# Redesigning a minibinder for an actinomycete ATP-binding protein

The target is an ATP-binding protein from Actinomycetes: MARILITGMSGAGKSTLLEELRRRGHLTVDTDYDGWKLLDARWDELRMSDLLASHHDVVVSGTVENQGRFYDRFEHVVLLSAPVEVLIERVGTRTSNPYGRSAEQQAEIRKYLVEIEPLLRQGAGVELDGRRSPSELASAVEALM

The starting minibinder has 82 residues: MRRFRYSYQDLEDFLRENQHRVDAGARDDEEFKRRVREFVRDLRAAYRETGDEAPLYALFLVRAFLEEGGFTEEEIDALFAQ

Folding the sequences together gives this model.
């Protein structure tokens, strides 16, 4: 039993991994939905604290600027990473948001990915390769439980 | 202030224009704190308007910049709180 945070850049595969874990019967929270993020791009601190106090086995996914405040409340913080070219390709081919399709936009995203992923890595105790299949990744997360 | 059309250049400009303040020990620099509050407000407005991850990533980098300048987590949270 463990409280696990899955964090990573856009395009790393957090939502797909979380859905596979949900299909396997795990309690999961995707903080991109259901009001977990305040309008100012931060987690709802009271709601997150209540969730983590109430459940000893839960997998939370998300990437927010204040997430570091919660790291000591998870048994594992997992970085889901991929080479920058893979992240760019996935962001550039998604249908939900056109941002990332032009060469100029991709150049900006490269700078963000290079600068942000090391910061996420500093806070993570486990790193998983987002190129692995959702099934393999879900099994790796289960091994932490 | 920008009209909610944030770009990476805006982040680069902010960091470059304020690097000397961070290097000089910016925790007591009220002009710097004012500039931080204003830029964070602009980034949050851009995020609210578009839902794009770019302003969110910029907020990560502003936080890291303040940490390099010696600000504590509590001080940064206060600046980011509006």
């Amino acid at each position: 039993m463990a409280r696990i945070l899955i964090t990573g850049m856009s395009g790393a595969g957090k939502s797909t991994l979380l859905e596979e874990l949900r299909r396997r019967g795990h309690l999961t929270v995707d903080t991109d939905y259901d009001g977990w993020k305040l309008l100012d791009a931060r987690w709802d601190e009271l709601r997150m604290s209540d969730l983590l106090a109430s459940h000893h086995d839960v997998v939370v996914s998300g990437t927010v600027e204040n997430q570091g405040r919660f790291y000591d409340r998870f048994e594992h913080v997992v970085l889901l990473s991929a080479p920058v070219e893979v992240l760019i390709e996935r962001v550039g081919t998604r249908t939900s948001n056109p941002y990332g399709r032009s060469a100029e936009q991709q150049a900006e995203i490269r700078k963000y990915l290079v600068e942000i992923e090391p910061l996420l890595r500093q806070g993570a105790g486990v790193e998983l390769d987002g190129r692995r299949s959702p099934s393999e990744l879900a099994s790796a997360v289960e091994a932490l439980m | 202030m920008r009209r909610f059309r944030y770009s990476y250049q805006d982040l680069e400009d902010f960091l470059r224009e304020n690097q000397h303040r961070v290097d000089a020990g910016a925790r007591d620099d009220e002009e710097f704190k004012r500039r931080v509050r204003e830029f964070v407000r602009d980034l949050r407005a851009a995020y609210r308007e578009t839902g794009d991850e770019a302003p969110l990533y910029a907020l990560f980098l502003v936080r890291a910049f303040l940490e390099e300048g010696g600000f504590t987590e509590e001080e940064i949270d206060a600046l980011f709180a509006q």

The target's site combines hydrophobic and aromatic residues (M9, V64, Y112, I116, L119) with charged ones, including D40, R42, E65, R69 and E115. Such names always denote target residues here; binder residues go by position.

All structures and outcomes are computed predictions, and real binding may differ. Each mutant is built on and compared with the current lead, initially the starting design.

## Y to S at position 8, L to P at 11, E to A at 12

Would this mutant bind more strongly or more weakly? More weakly, the prediction suggests. Serine loses tyrosine's packing against E108, K111 and Y112 and its hydrogen bond to E115. Proline may also strain the binder's first helix.

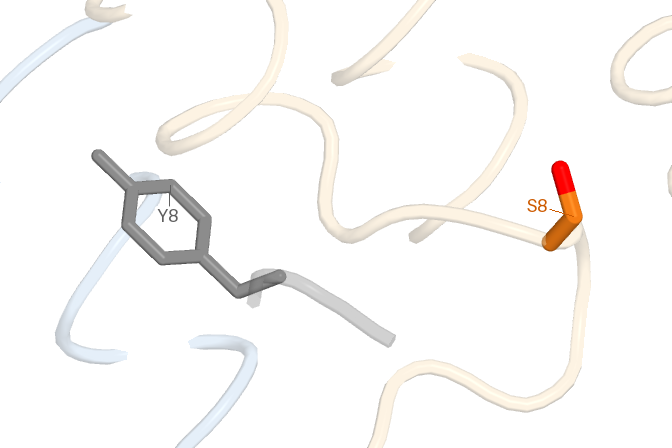
Y to S at position 8, superimposed (old gray, new orange), with no target residues (otherwise blue) close enough to draw. These views use one predicted model apiece and draw its polar contacts as dashes; a bond that most other predictions lack is treated as absent in the text.

## Y to E at position 8, F to T at 60, F to I at 80

Do these replacements improve or spoil predicted binding? They spoil it badly, leaving no reliable pose. Phenylalanine 60 lies against T63, V64, E65, I116 and L120, and threonine may be too small and polar for that surface.

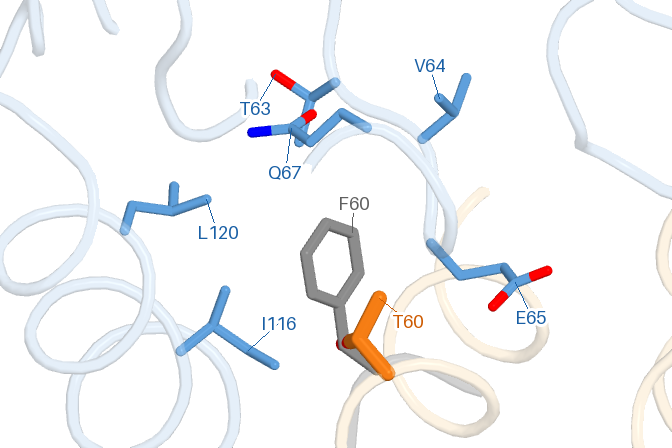
F to T at position 60, overlaid on the earlier pose near V64 and I116.

## Y to R at position 8, D to E at 52, L to R at 59, E to D at 74

Which way does predicted affinity move? Upward, making this the current lead. Arginine 8 keeps tyrosine's packing and forms a salt bridge with E115. Arginine 59 pairs with D40 and E65, and aspartate 74 with R69, while position 52 loses its hydrogen bond to N97. The new charge pairs plausibly help together.

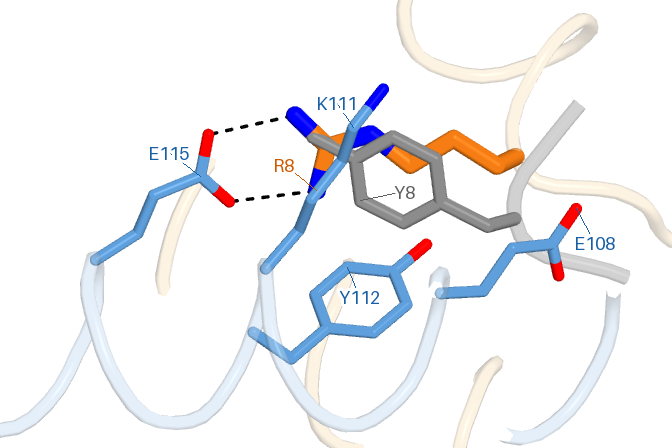
Y to R at position 8, beside E108, K111, Y112 and E115.

## Y to W at position 57, A to F at 64

Is this pair harmful or helpful? Very harmful, apparently: no convincing complex is predicted. Tyrosine 57 fits against M9, Y112 and I116, and alanine 64 against L119. Enlarging both may overcrowd the interface.

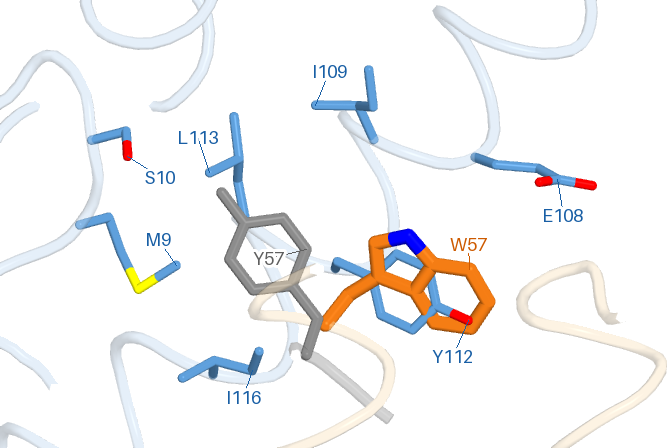
Y to W at position 57, overlaid near M9, Y112 and I116.

## R to Q at position 8, R to F at 59

True or false: this mutant boosts affinity? False; predicted affinity falls sharply. Position 8 loses its E115 salt bridge and E108 packing. Position 59 trades its salt bridges for a bulky ring against A41 and E65. Either replacement could be responsible.

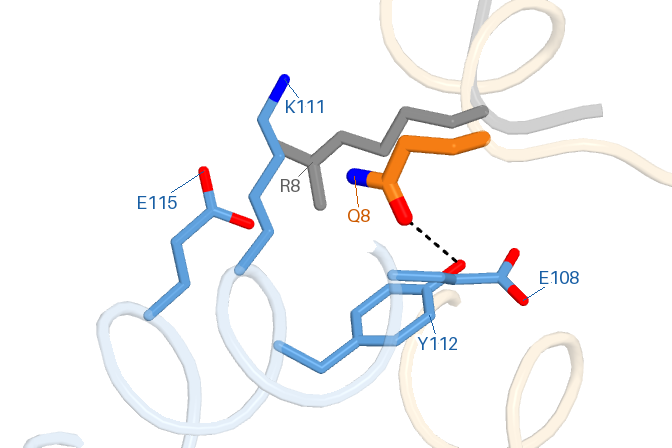
R to Q at position 8, beside K111, Y112 and E115.

## Y to F at position 47, R to K at 48, L to V at 61, R to Y at 63

Is this a stronger or weaker candidate? Far weaker in the prediction, with no dependable placement. Valine may fall short of leucine's contacts with Y112, E115 and I116, and tyrosine 63 cannot keep the E65 salt bridge.

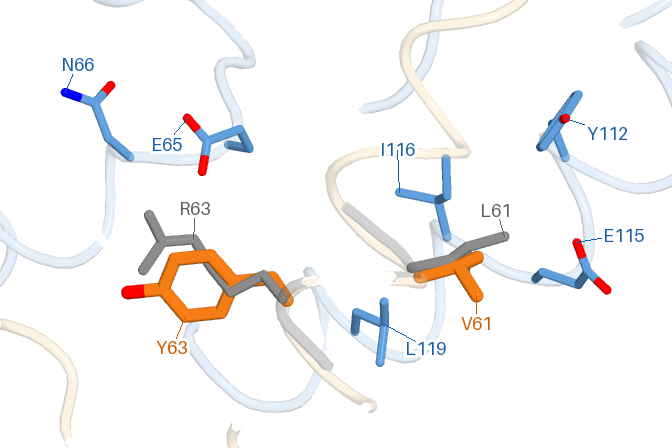
L to V at position 61 and R to Y at 63, overlaid near E65 and I116.

## R to A at position 44, E to D at 73

Does this pair improve or spoil modelled binding? It improves it, and becomes the current lead. Alanine still touches D40 without the salt bridge, and aspartate still touches R69 without the backbone hydrogen bond. Those losses hardly explain the gain, though position 52 now meets Y99 and position 54 meets Y112.

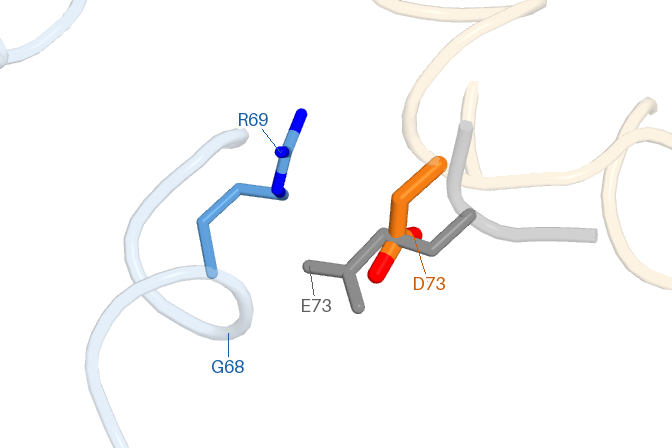
E to D at position 73, beside G68 and R69.

## F to R at position 80, A to S at 81

Where does predicted affinity go? Steeply downward, with no trustworthy pose. Phenylalanine's packing against E65 is removed, and arginine may be unwelcome near the positive R42.

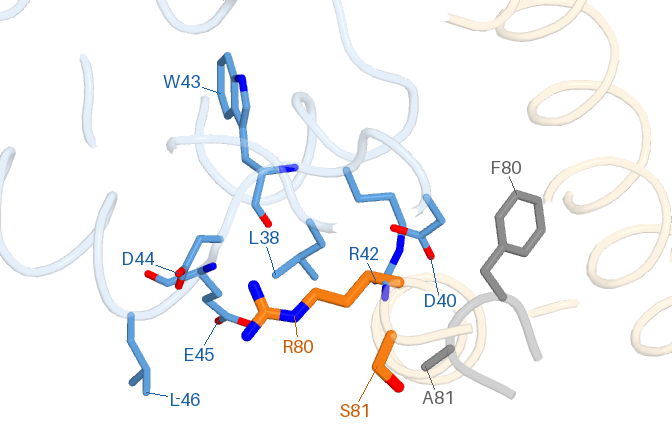
F to R at position 80 and A to S at 81, overlaid near D40 and R42.

## E to H at position 12, Y to Q at 57, F to K at 60, L to I at 61

Are these replacements harmful or helpful? Severely harmful, by prediction; the binder's placement becomes uncertain. Two rings that cover M9, V64 and I116 give way to polar side chains, probably a poor match for this greasy patch.

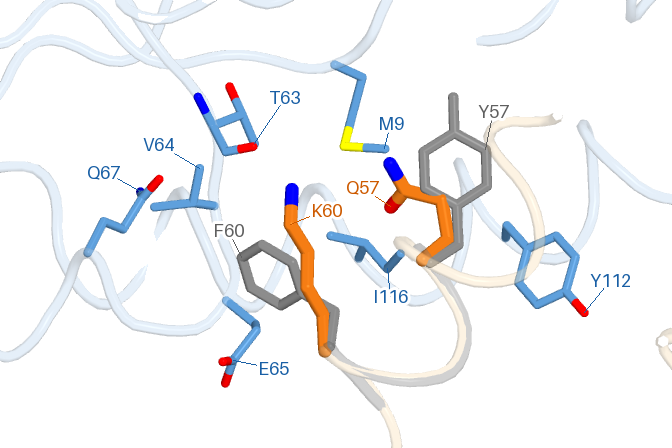
Y to Q at position 57 and F to K at 60, overlaid near M9, V64 and I116.

## E to D at position 12, A to I at 44, E to Q at 53, A to L at 64

True or false: these replacements raise affinity? False; computed affinity drops steeply. Position 53 loses its S10 hydrogen bond and R94 salt bridge, while larger side chains at 44 and 64 still touch D40 and L119. The contacts single out no culprit.

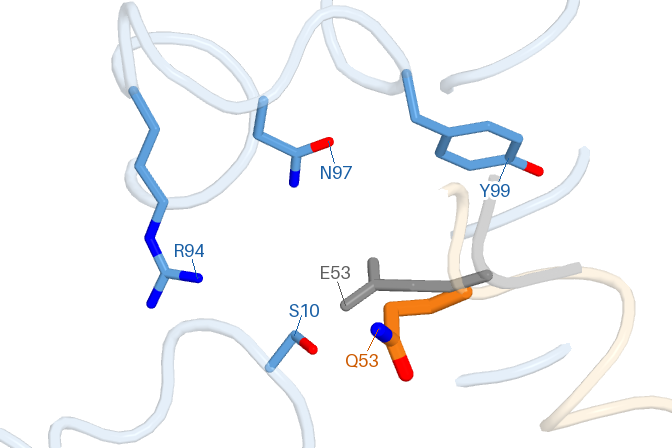
E to Q at position 53, beside S10, R94 and Y99.

## L to F at position 11, E to Q at 52, A to N at 58, L to R at 61

Would this mutant be stronger or weaker? Much weaker, it seems, with no credible predicted complex. Arginine 61 puts a charge where leucine rests against Y112 and I116, which is probably costly.

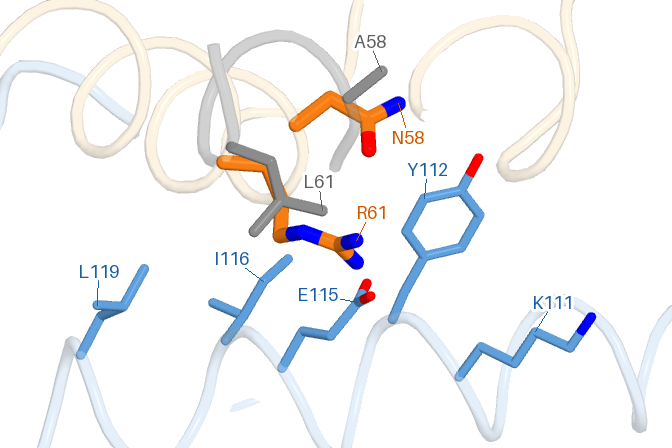
A to N at position 58 and L to R at 61, overlaid near Y112 and I116.

## Y to L at position 47, R to E at 59, R to M at 63

Does this set improve or spoil expected binding? It spoils it greatly, and the pose is unresolved. Salt bridges to D40 and E65 are removed, and both acids may repel the new glutamate.

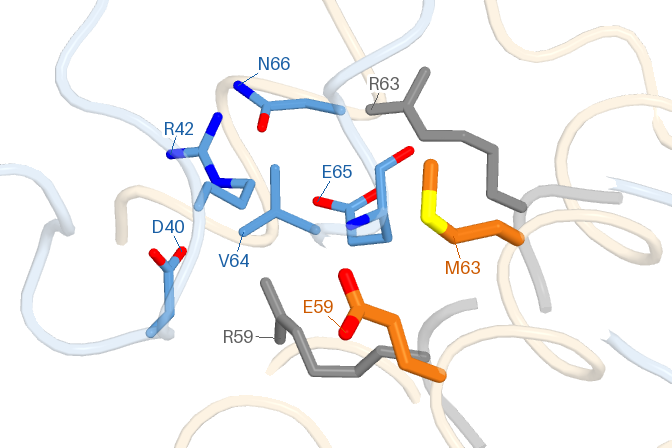
R to E at position 59 and R to M at 63, overlaid near D40 and E65.

## Y to F at position 6, A to S at 81

Which direction does predicted affinity take? It stays about level, so the current lead stands. Position 6 loses its hydrogen bond to Y112, which appears dispensable, and position 81 still only grazes R42.

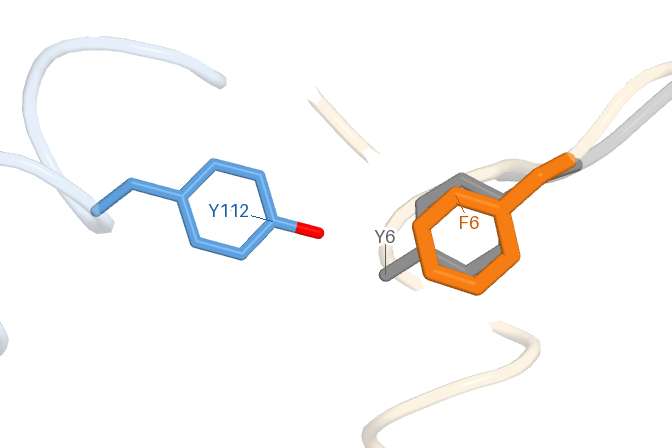
Y to F at position 6, beside Y112.

## A to V at position 54, Y to L at 57, L to Y at 61, R to T at 63

Is this combination harmful or helpful? Very harmful, the prediction suggests, with no reliable docking. Three side chains touching Y112 change shape and the E65 salt bridge is removed, probably upsetting the fit of the binder's third helix.

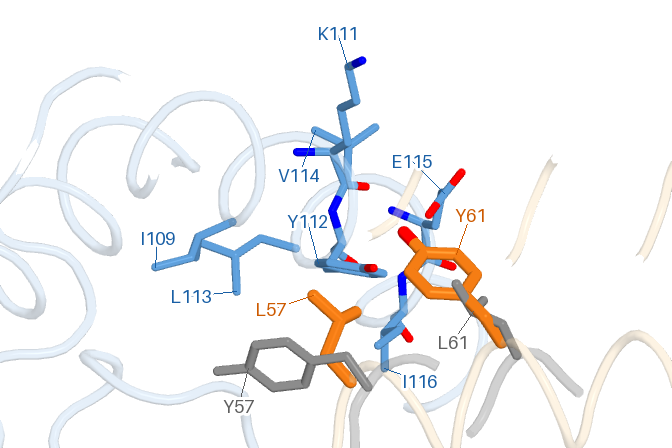
Y to L at position 57 and L to Y at 61, overlaid near Y112 and I116.

## L to R at position 15, R to L at 59, F to I at 60

True or false: this mutant increases affinity? True; predicted affinity rises, and it becomes the current lead. Position 15, previously without steady contact, forms a salt bridge with E115. Leucine 59 rests on E65, giving up the D40 salt bridge but removing a positive charge near R42. Isoleucine 60 still covers V64, E65 and I116. Better charge matching may explain the gain.

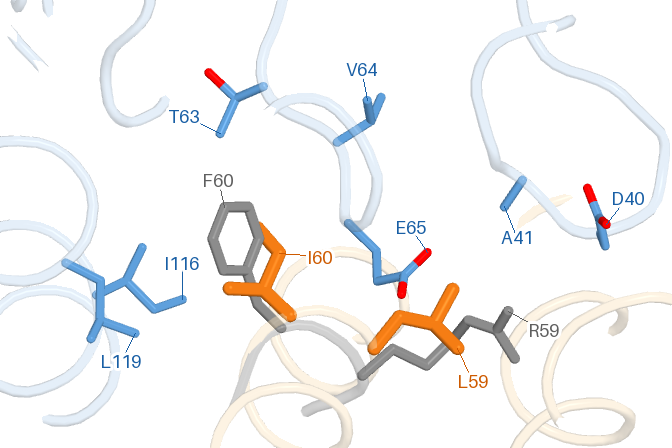
R to L at position 59 and F to I at 60, beside D40, V64, E65 and I116.

## A to I at position 44, E to Q at 53

Is this candidate stronger or weaker? Neither; it is predicted to be about equivalent and is not kept. Isoleucine still touches D40, while glutamine loses the bonds to S10 and R94. The pair's earlier setback may therefore involve positions 12 or 64, although the current lead has since changed.

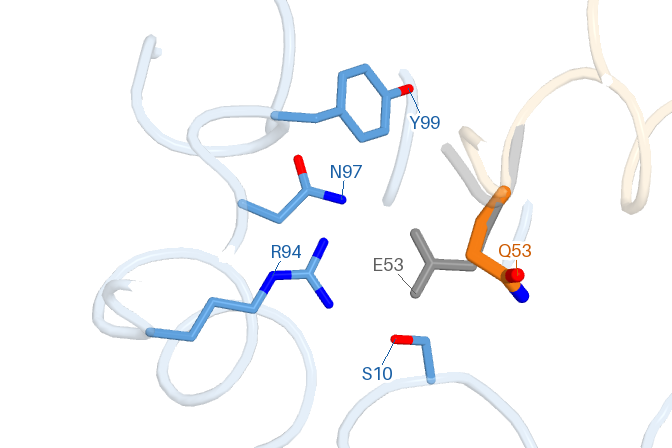
E to Q at position 53, beside S10, R94 and Y99.

## G to S at position 51, A to V at 54, D to W at 73, D to Q at 77

Is predicted binding improved or spoiled? Badly spoiled, without a clear pose. Valine may crowd Y99 and Y112, serine may distort the binder loop touching N97, and glutamine cannot keep the salt bridges to R42 and R69.

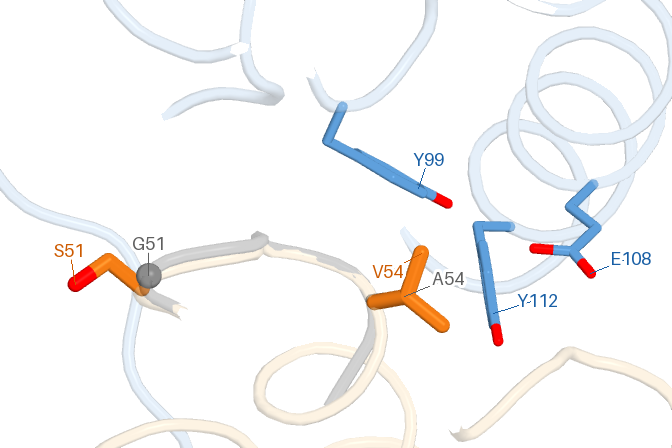
G to S at position 51 and A to V at 54, overlaid near Y99 and Y112.

## E to P at position 53, A to E at 64

Is this mutant harmful or helpful? Harmful, according to the prediction. Proline keeps the packing against S10 and Y99 but loses glutamate's polar bonds. Position 64 now presses a charge against the hydrophobic L119, a likely mismatch.

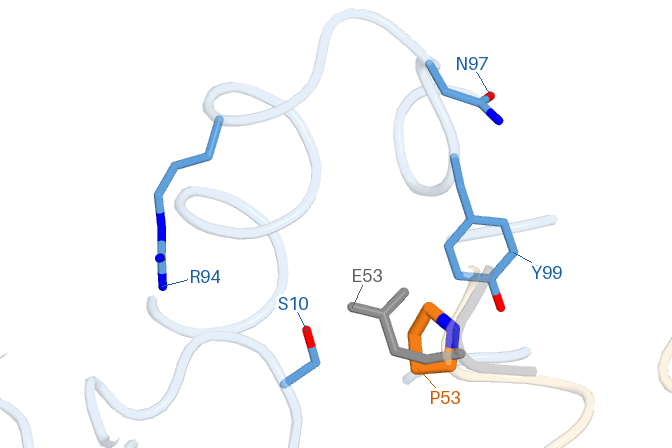
E to P at position 53, beside S10, R94 and Y99.

## What this target wants

The best design, predicted to bind far better than the start, is: MRRFRYSRQDLEDFRRENQHRVDAGARDDEEFKRRVREFVRDLAAAYRETGEEAPLYALILVRAFLEEGGFTDDEIDALFAQ

It carries Y to R at position 8, L to R at 15, R to A at 44, D to E at 52, F to I at 60, and E to D at 73 and 74. Position 59 is leucine again.

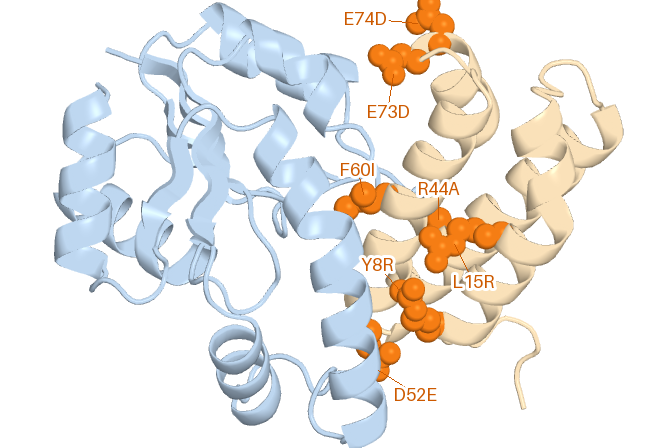
The final complex, with the target pale blue, the binder pale orange and replaced side chains as orange spheres.

The predictions favor a hydrophobic center on the binder's third helix: tyrosine 57, isoleucine 60 and leucine 61 against M9, V64, Y112 and I116, flanked by small alanines at 54 and 64. Around it they favor complementary charges, with arginines 8 and 15 at E115, arginine 63 at E65, and aspartates 74 and 77 at R69. Phenylalanine 80 adds packing against R42 and E65.

They disfavor polar residues or larger rings in the center, and removing the partners of E65. Since every mutant combines replacements, these preferences for individual positions remain inferences.